# A minibinder on the helices and strand edge of a Macrococcus AsnC family protein

The surface covered on this AsnC family protein from Macrococcus has two parts: a patch of helices, and an exposed β-strand edge flanked by a loop and a helix end. The binder is a 90-residue miniprotein. All structures and binding effects described here come from computation rather than measurement.

Target sequence: MLMEHTDLEIIRMLKQDSRLTNKEIGEKVHMSGQAVGNRINHLIERGDVSQITIKKGYEDTQYIGVFLNGSFYSQIESLVMEYDEIEEFQKVSARARYILKSHFDKDGLKEFIQLLSKYSRYTVEVVI

Starting binder sequence: ERVTISFKRGNLIIAGPDGFTRQKLGNHLAIVPVPPDVSPEDVLRLLSRRFDVSPDDIRIDKNGRLILSPSLIKKLREADKKGPVTISKN

In silico complex, binder last:
């Protein structure tokens, strides 16, 4: 379904400042705060807008495979828990021991991978 | 078996035996992924018991994800101000 012009403007505003209230957005787009809120919730529920995309810096998605080097299990788990960008951490029975779904920007990804590499081998698949 | 729900630095974390999911909660409706080894119904029940929510505050979609209302998210933030929010099922 195509987004309307007003929907795109609401999304743009939230990407620039996610702390904007529905009332503040409504003043800009000439809608009540309640109508803005209902519209945003509808867009999120339909999948037209990811709640991750509304937050600045979360437009990128990576799948990181983690291949253990032995006894660093707890250190990897502790590291992964420290990063809000990591949406999903799962033990798997395939080629990798763990799969991470993450939303780092370029600099954040480089920093995370440098830390991860101390404990494991890895692969990185960047979603285009 | 062991399921832990925690709210930390604005993130809802649902942990099962083999992993976790994390969803940062904003001021709007949230769609929260649930680990494959965790029952979404168990998470709904635990949150509902702790926060005394209405049926409109938390639902499960057709893909097994939780849909949280802004009202419930506000309650989570208010509880977090009083101390760490952690809910476990043994």
């Amino acid at each position: 379904m195509l987004m309307e012009h007003t929907d795109l403007e609401i999304i743009r505003m939230l990407k620039q400042d996610s702390r904007l209230t529905n009332k503040e957005i409504g003043e800009k787009v000439h809608m009540s705060g309640q109508a803005v809120g209902n519209r945003i919730n509808h867009l999120i529920e339909r999948g037209d807008v990811s709640q991750i995309t509304i937050k600045k810096g979360y437009e990128d998605t990576q799948y990181i495979g983690v291949f253990l080097n032995g006894s660093f299990y707890s250190q990897i788990e502790s590291l992964v828990m420290e990063y809000d960008e990591i949406e999903e951490f799962q033990k798997v029975s395939a080629r990798a021991r763990y799969i991470l779904k993450s939303h780092f920007d370029k600099d954040g990804l480089k920093e995370f991978i440098q830390l991860l590499s101390k404990y494991s081998r890895y692969t990185v698949e960047v979603v285009i | 078996e062991r399921v832990t729900i925690s709210f930390k630095r604005g993130n809802l974390i649902i942990a099962g035996p083999d992993g976790f999911t994390r969803q940062k909660l904003g001021n709007h409706l949230a769609i929260v992924p649930v680990p494959p080894d965790v029952s979404p119904e168990d998470v709904l029940r635990l949150l509902s018991r702790r926060f005394d929510v209405s049926p409109d505050d938390i639902r499960i979609d057709k893909n097994g994800r939780l849909i949280l209302s802004p009202s419930l998210i506000k309650k989570l933030r208010e509880a977090d101000k009083k101390g760490p929010v952690t809910i476990s099922k043994n």

At the outset, binder residues 18 to 22 run alongside target residues 87 to 91, while binder H28, L29 and I31 lie against the helices. Each mutant is built on the running best and compared with it.

## The binder's loops and the strand edge

The first mutant combines L29E, I31V and P35S, which together appear to compromise predicted binding. Binder L29 originally rests on target N41 and E45, I31 lies against I44, and P35 only grazes Q90. The mutant has no reliable pose. A glutamate beside target E45 may be repelled, but the substitutions cannot be judged separately, and the starting design stays.

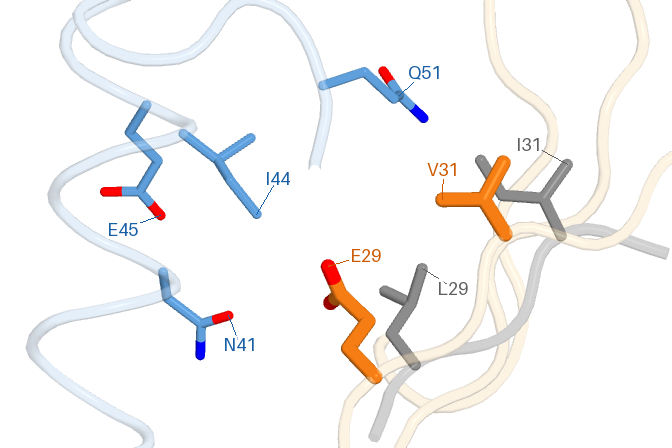
L29E and I31V near target N41, I44, E45 and Q51, with old side chains gray, new ones orange and target residues blue. Dashes in these pictures mark polar contacts in a single prediction; the discussion ignores those that don't recur across predictions.

Grafting D18N onto the starting design improves its predicted grip on the target. Both aspartate and asparagine at this loop position pair backbone to backbone with target K91, so the contacts do not explain the gain. Shedding a negative charge may suit a strand that carries target E87 and E88. This mutant becomes the running best.

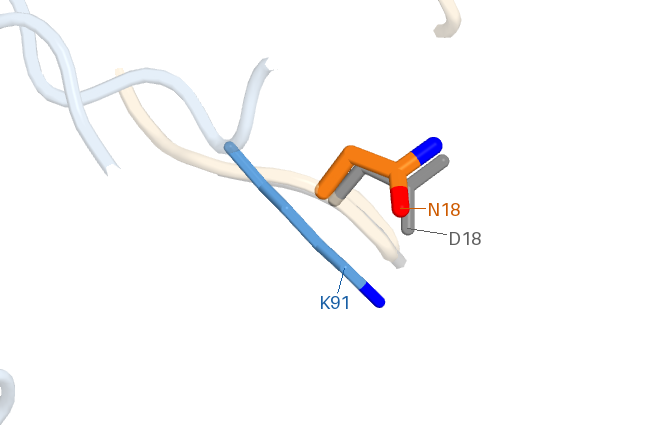
D18N beside target K91.

Together, I13V, T21R and R77K are predicted to enhance affinity. On the binder's third strand, T21 scarcely reaches target E87 and E88, whereas the longer, positive R21 forms salt bridges with both. V13 keeps the contact with target M81, and position 77 stays clear of the target. Binder F20 gains target I86 and R22 gains a salt bridge to D84, although H28 loses I44. Charge pairing is a plausible cause, though untested alone, and all three substitutions are carried forward.

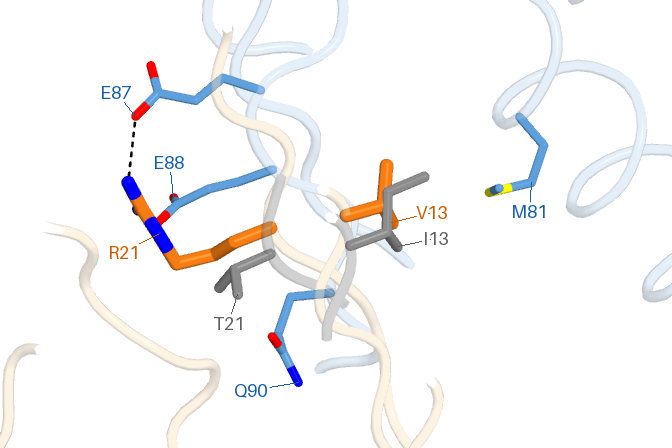
T21R and I13V with target M81, E87, E88 and Q90.

## The loop facing the target's helices

H28E places the computed binding far below that of the running best. The binder's histidine lies on target L14 and I40 and hydrogen-bonds to N22, while glutamate holds no lasting contact. The binder shifts, and L29 and I31 lose their packing on target N41 and I44. A flat ring probably suits this partly nonpolar patch better than a carboxylate, which is costly to strip of water.

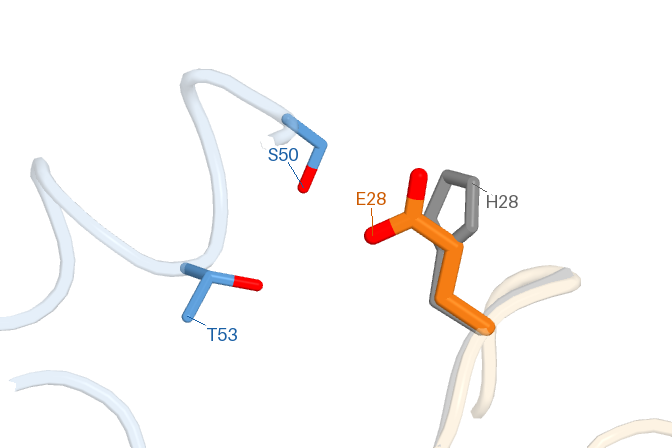
H28E near target S50 and T53, with the old binder overlaid on the new pose.

Our model suggests that E1S, H28E and I58L together hinder recognition of the target. Binder positions 1 and 58 make no persistent contact before or after, while E28 again gives up the histidine's contacts and the binder moves. The contacts leave unexplained why the penalty is milder than for H28E alone.

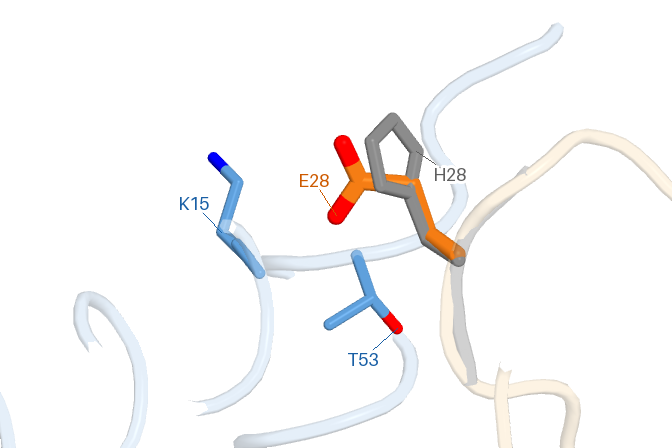
H28E near target K15 and T53, with the old binder overlaid on the new pose.

With L29N, the modelled complex seems more loosely bound. The binder's leucine touches target N41 and I44 and hydrogen-bonds to N41 through its backbone. Asparagine still touches and hydrogen-bonds to N41 but lets go of I44, and a new contact between binder N27 and target T21 does not compensate. The nonpolar surface of leucine seems to matter here.

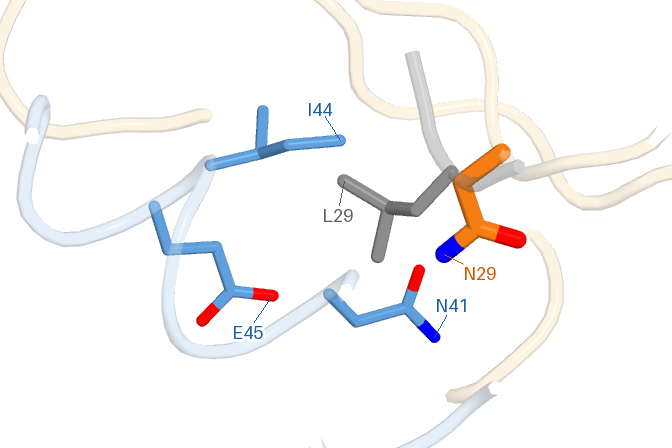
L29N with target N41, I44 and E45.

## The paired strand and its surroundings

The pair F20H and R22Y appears to compromise predicted binding severely, leaving no dependable pose. Binder F20 sits among target V80, M81, I86 and F89. R22 hydrogen-bonds to the backbone of M81, Y83 and I86 and forms a salt bridge with D84, and both residues pair with the target strand. Histidine is more polar than phenylalanine, and tyrosine lacks arginine's charge and multiple hydrogen-bond donors, so either could be responsible.

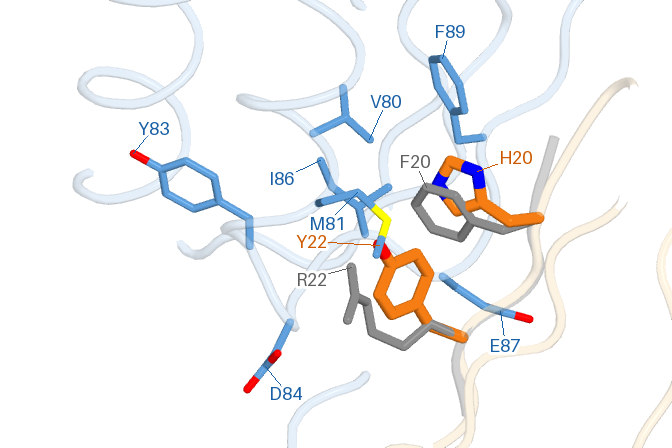
R22Y and F20H overlaid on the earlier pose, with target V80, M81, Y83, D84, I86, E87 and F89.

Introducing I5V leaves the predicted grip on the target about the same. Neither residue, on the binder's first strand, makes lasting contact, so removing a methyl group plausibly matters little. The running best keeps I5.

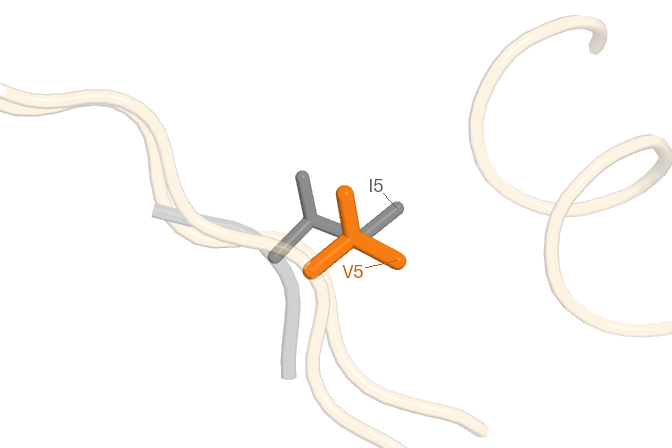
I5V, with no target residue near enough to be drawn.

N11Q with H28D is predicted to reduce affinity sharply. On the binder's second strand, Q11 touches target D84 but lacks the hydrogen bond that N11 makes. D28 loses target L14, I40 and N22, the binder shifts, and L29 and I31 lose their packing on N41 and I44. The resemblance to H28E points toward position 28, although N11Q may contribute.

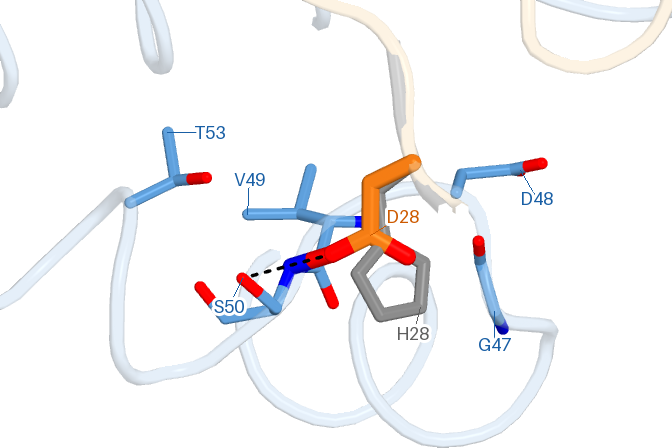
H28D near target G47 to S50 and T53, with the old binder overlaid on the new pose.

Combining S6I and Q23K puts the computed binding above that of the running best. Binder position 6 remains away from the target. On the third strand, K23 preserves the glutamine's hydrogen bond to target Q51 and also lies against that residue, while binder R21 gains a hydrogen bond to target Q90. Lysine's long, flexible chain may supply both packing and a donor, though its share of the gain is not isolated. Both substitutions are retained.

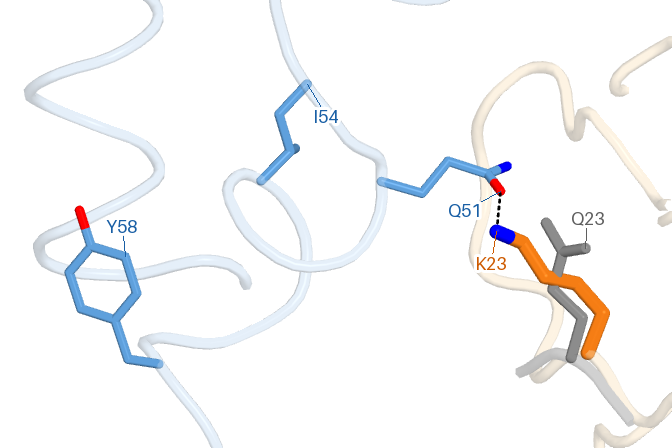
Q23K with target Q51, I54 and Y58.

Our model suggests that N18D, F20S and R22S together greatly hinder recognition, and no credible pose emerges. The first reverses a favorable substitution at a position that now contacts target Q90 as well as K91. Serine is too short to fill the nonpolar site of binder F20 or to reach the many partners of R22. The backbone could in principle still pair, which suggests that it needs support from these side chains.

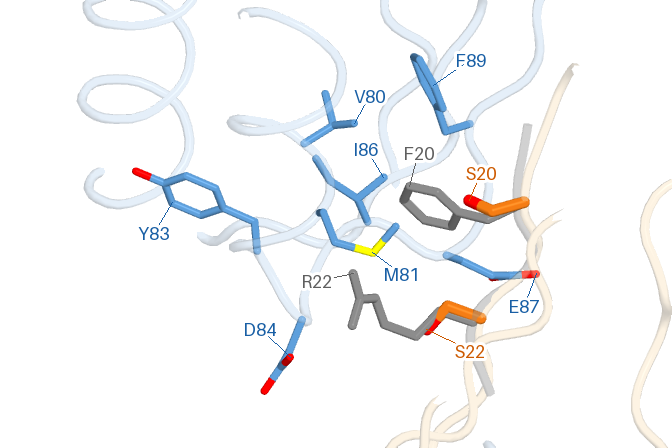
R22S and F20S overlaid on the earlier pose, with target V80, M81, Y83, D84, I86, E87 and F89.

## The helical patch and the flanking loops

With K24Y, I31S and R59M, the modelled complex seems less tightly bound. Binder position 24 holds no contact either way. On neighboring strands, S31 gives up isoleucine's packing on target I44, and uncharged M59 loses the salt bridge to E45. The binder moves, parting H28 from target I40 and L29 from N41. Either the nonpolar or the ionic loss could account for this.

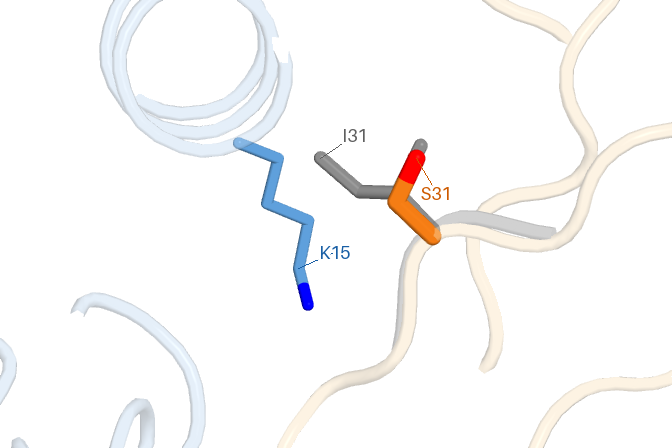
I31S near target K15, with the old binder overlaid on the new pose.

R9N together with H28V appears to weaken predicted binding greatly. Binder N9 lacks the salt bridge from R9 to target D84, and V28 loses the histidine's packing, by now on I40 and I44. Binder L29 and I31 also lose their contacts as the pose changes. Valine is uncharged, so ring shape may matter at position 28, although the lost salt bridge confounds that reading.

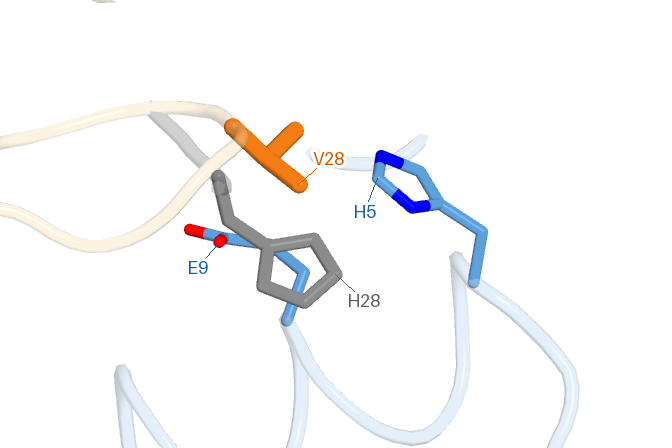
H28V near target H5 and E9, with the old binder overlaid on the new pose.

Grafting L29F onto the running best loosens its predicted grip. Phenylalanine keeps neither the packing nor the backbone hydrogen bond that leucine has with target N41. The binder shifts, separating H28 from target I40, I31 from I44 and R59 from E45. Considered alongside L29N, this suggests that the position needs a nonpolar side chain of moderate size.

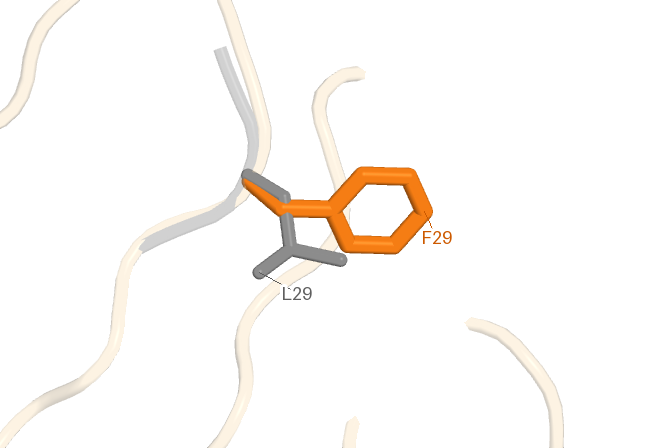
L29F, with the old binder overlaid on the new pose and no target residue near enough to be drawn.

L25Q and P36Q are together predicted to reduce affinity steeply, with no trustworthy pose. Both lie in binder loops, where P36 rests on target Q90 and L25 has no lasting target contact. So little direct contact hardly explains the result, and the two residues may instead help to hold the loops in shape.

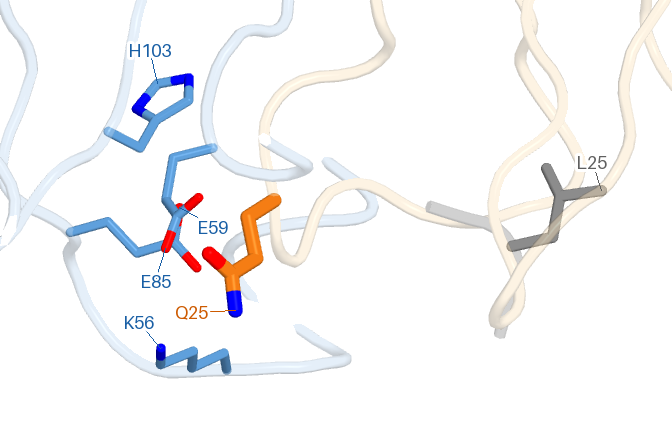
L25Q overlaid on the earlier pose, near target K56, E59, E85 and H103.

K23F with A30L leaves the computed binding far below that of the running best. Binder F23 cannot donate lysine's hydrogen bond and only brushes target Q51, as does position 30 before and after. Binder R21 loses its hydrogen bond to target Q90, and L29 its backbone bond to N41. Added nonpolar bulk probably fits poorly beside the polar Q51, though neither substitution is tested alone.

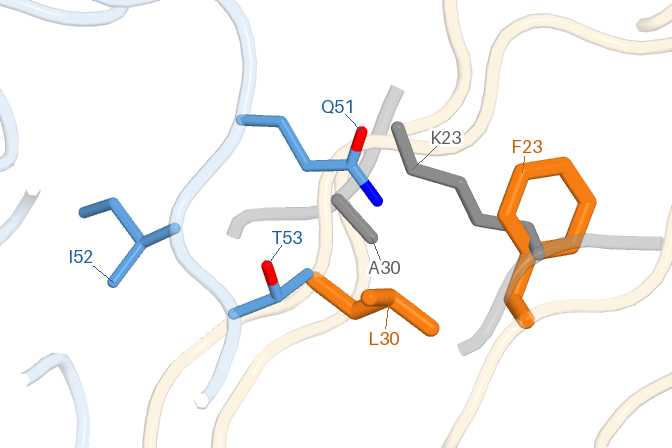
K23F and A30L with target Q51, I52 and T53.

## The interface as a whole

The best design overall carries S6I, I13V, D18N, T21R, Q23K and R77K. It is predicted to bind far better than the starting design, with a confidently modelled interface.

Final binder sequence: ERVTIIFKRGNLVIAGPNGFRRKKLGNHLAIVPVPPDVSPEDVLRLLSRRFDVSPDDIRIDKNGRLILSPSLIKKLKEADKKGPVTISKN

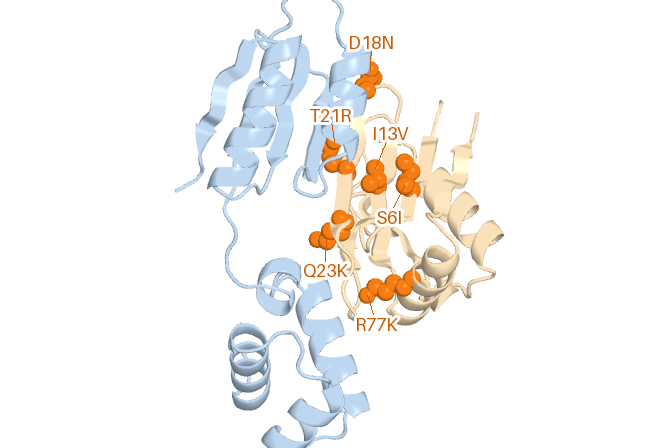
The final complex, with the target pale blue, the binder pale orange and side chains that differ from the start as orange spheres.

At the strand edge, the predictions favor backbone pairing with target E87, F89 and K91, supported by a large nonpolar ring at binder position 20 and an arginine at 22 that engages target D84 and the surrounding backbone. Neutral asparagine is preferred to aspartate at binder position 18. Positive side chains at 9, 21 and 59 complement target D84, E88 and E45, and a long hydrogen-bond donor at 23 suits Q51, although these preferences rest on combined substitutions.

On the helices, the predictions favor binder H28, L29 and I31 against target I40, N41 and I44. They argue against acidic residues at binder position 28 and against asparagine or phenylalanine at 29. More tentatively, they discourage replacing F20 and R22, adding nonpolar bulk near target Q51, or disturbing binder L25 and P36.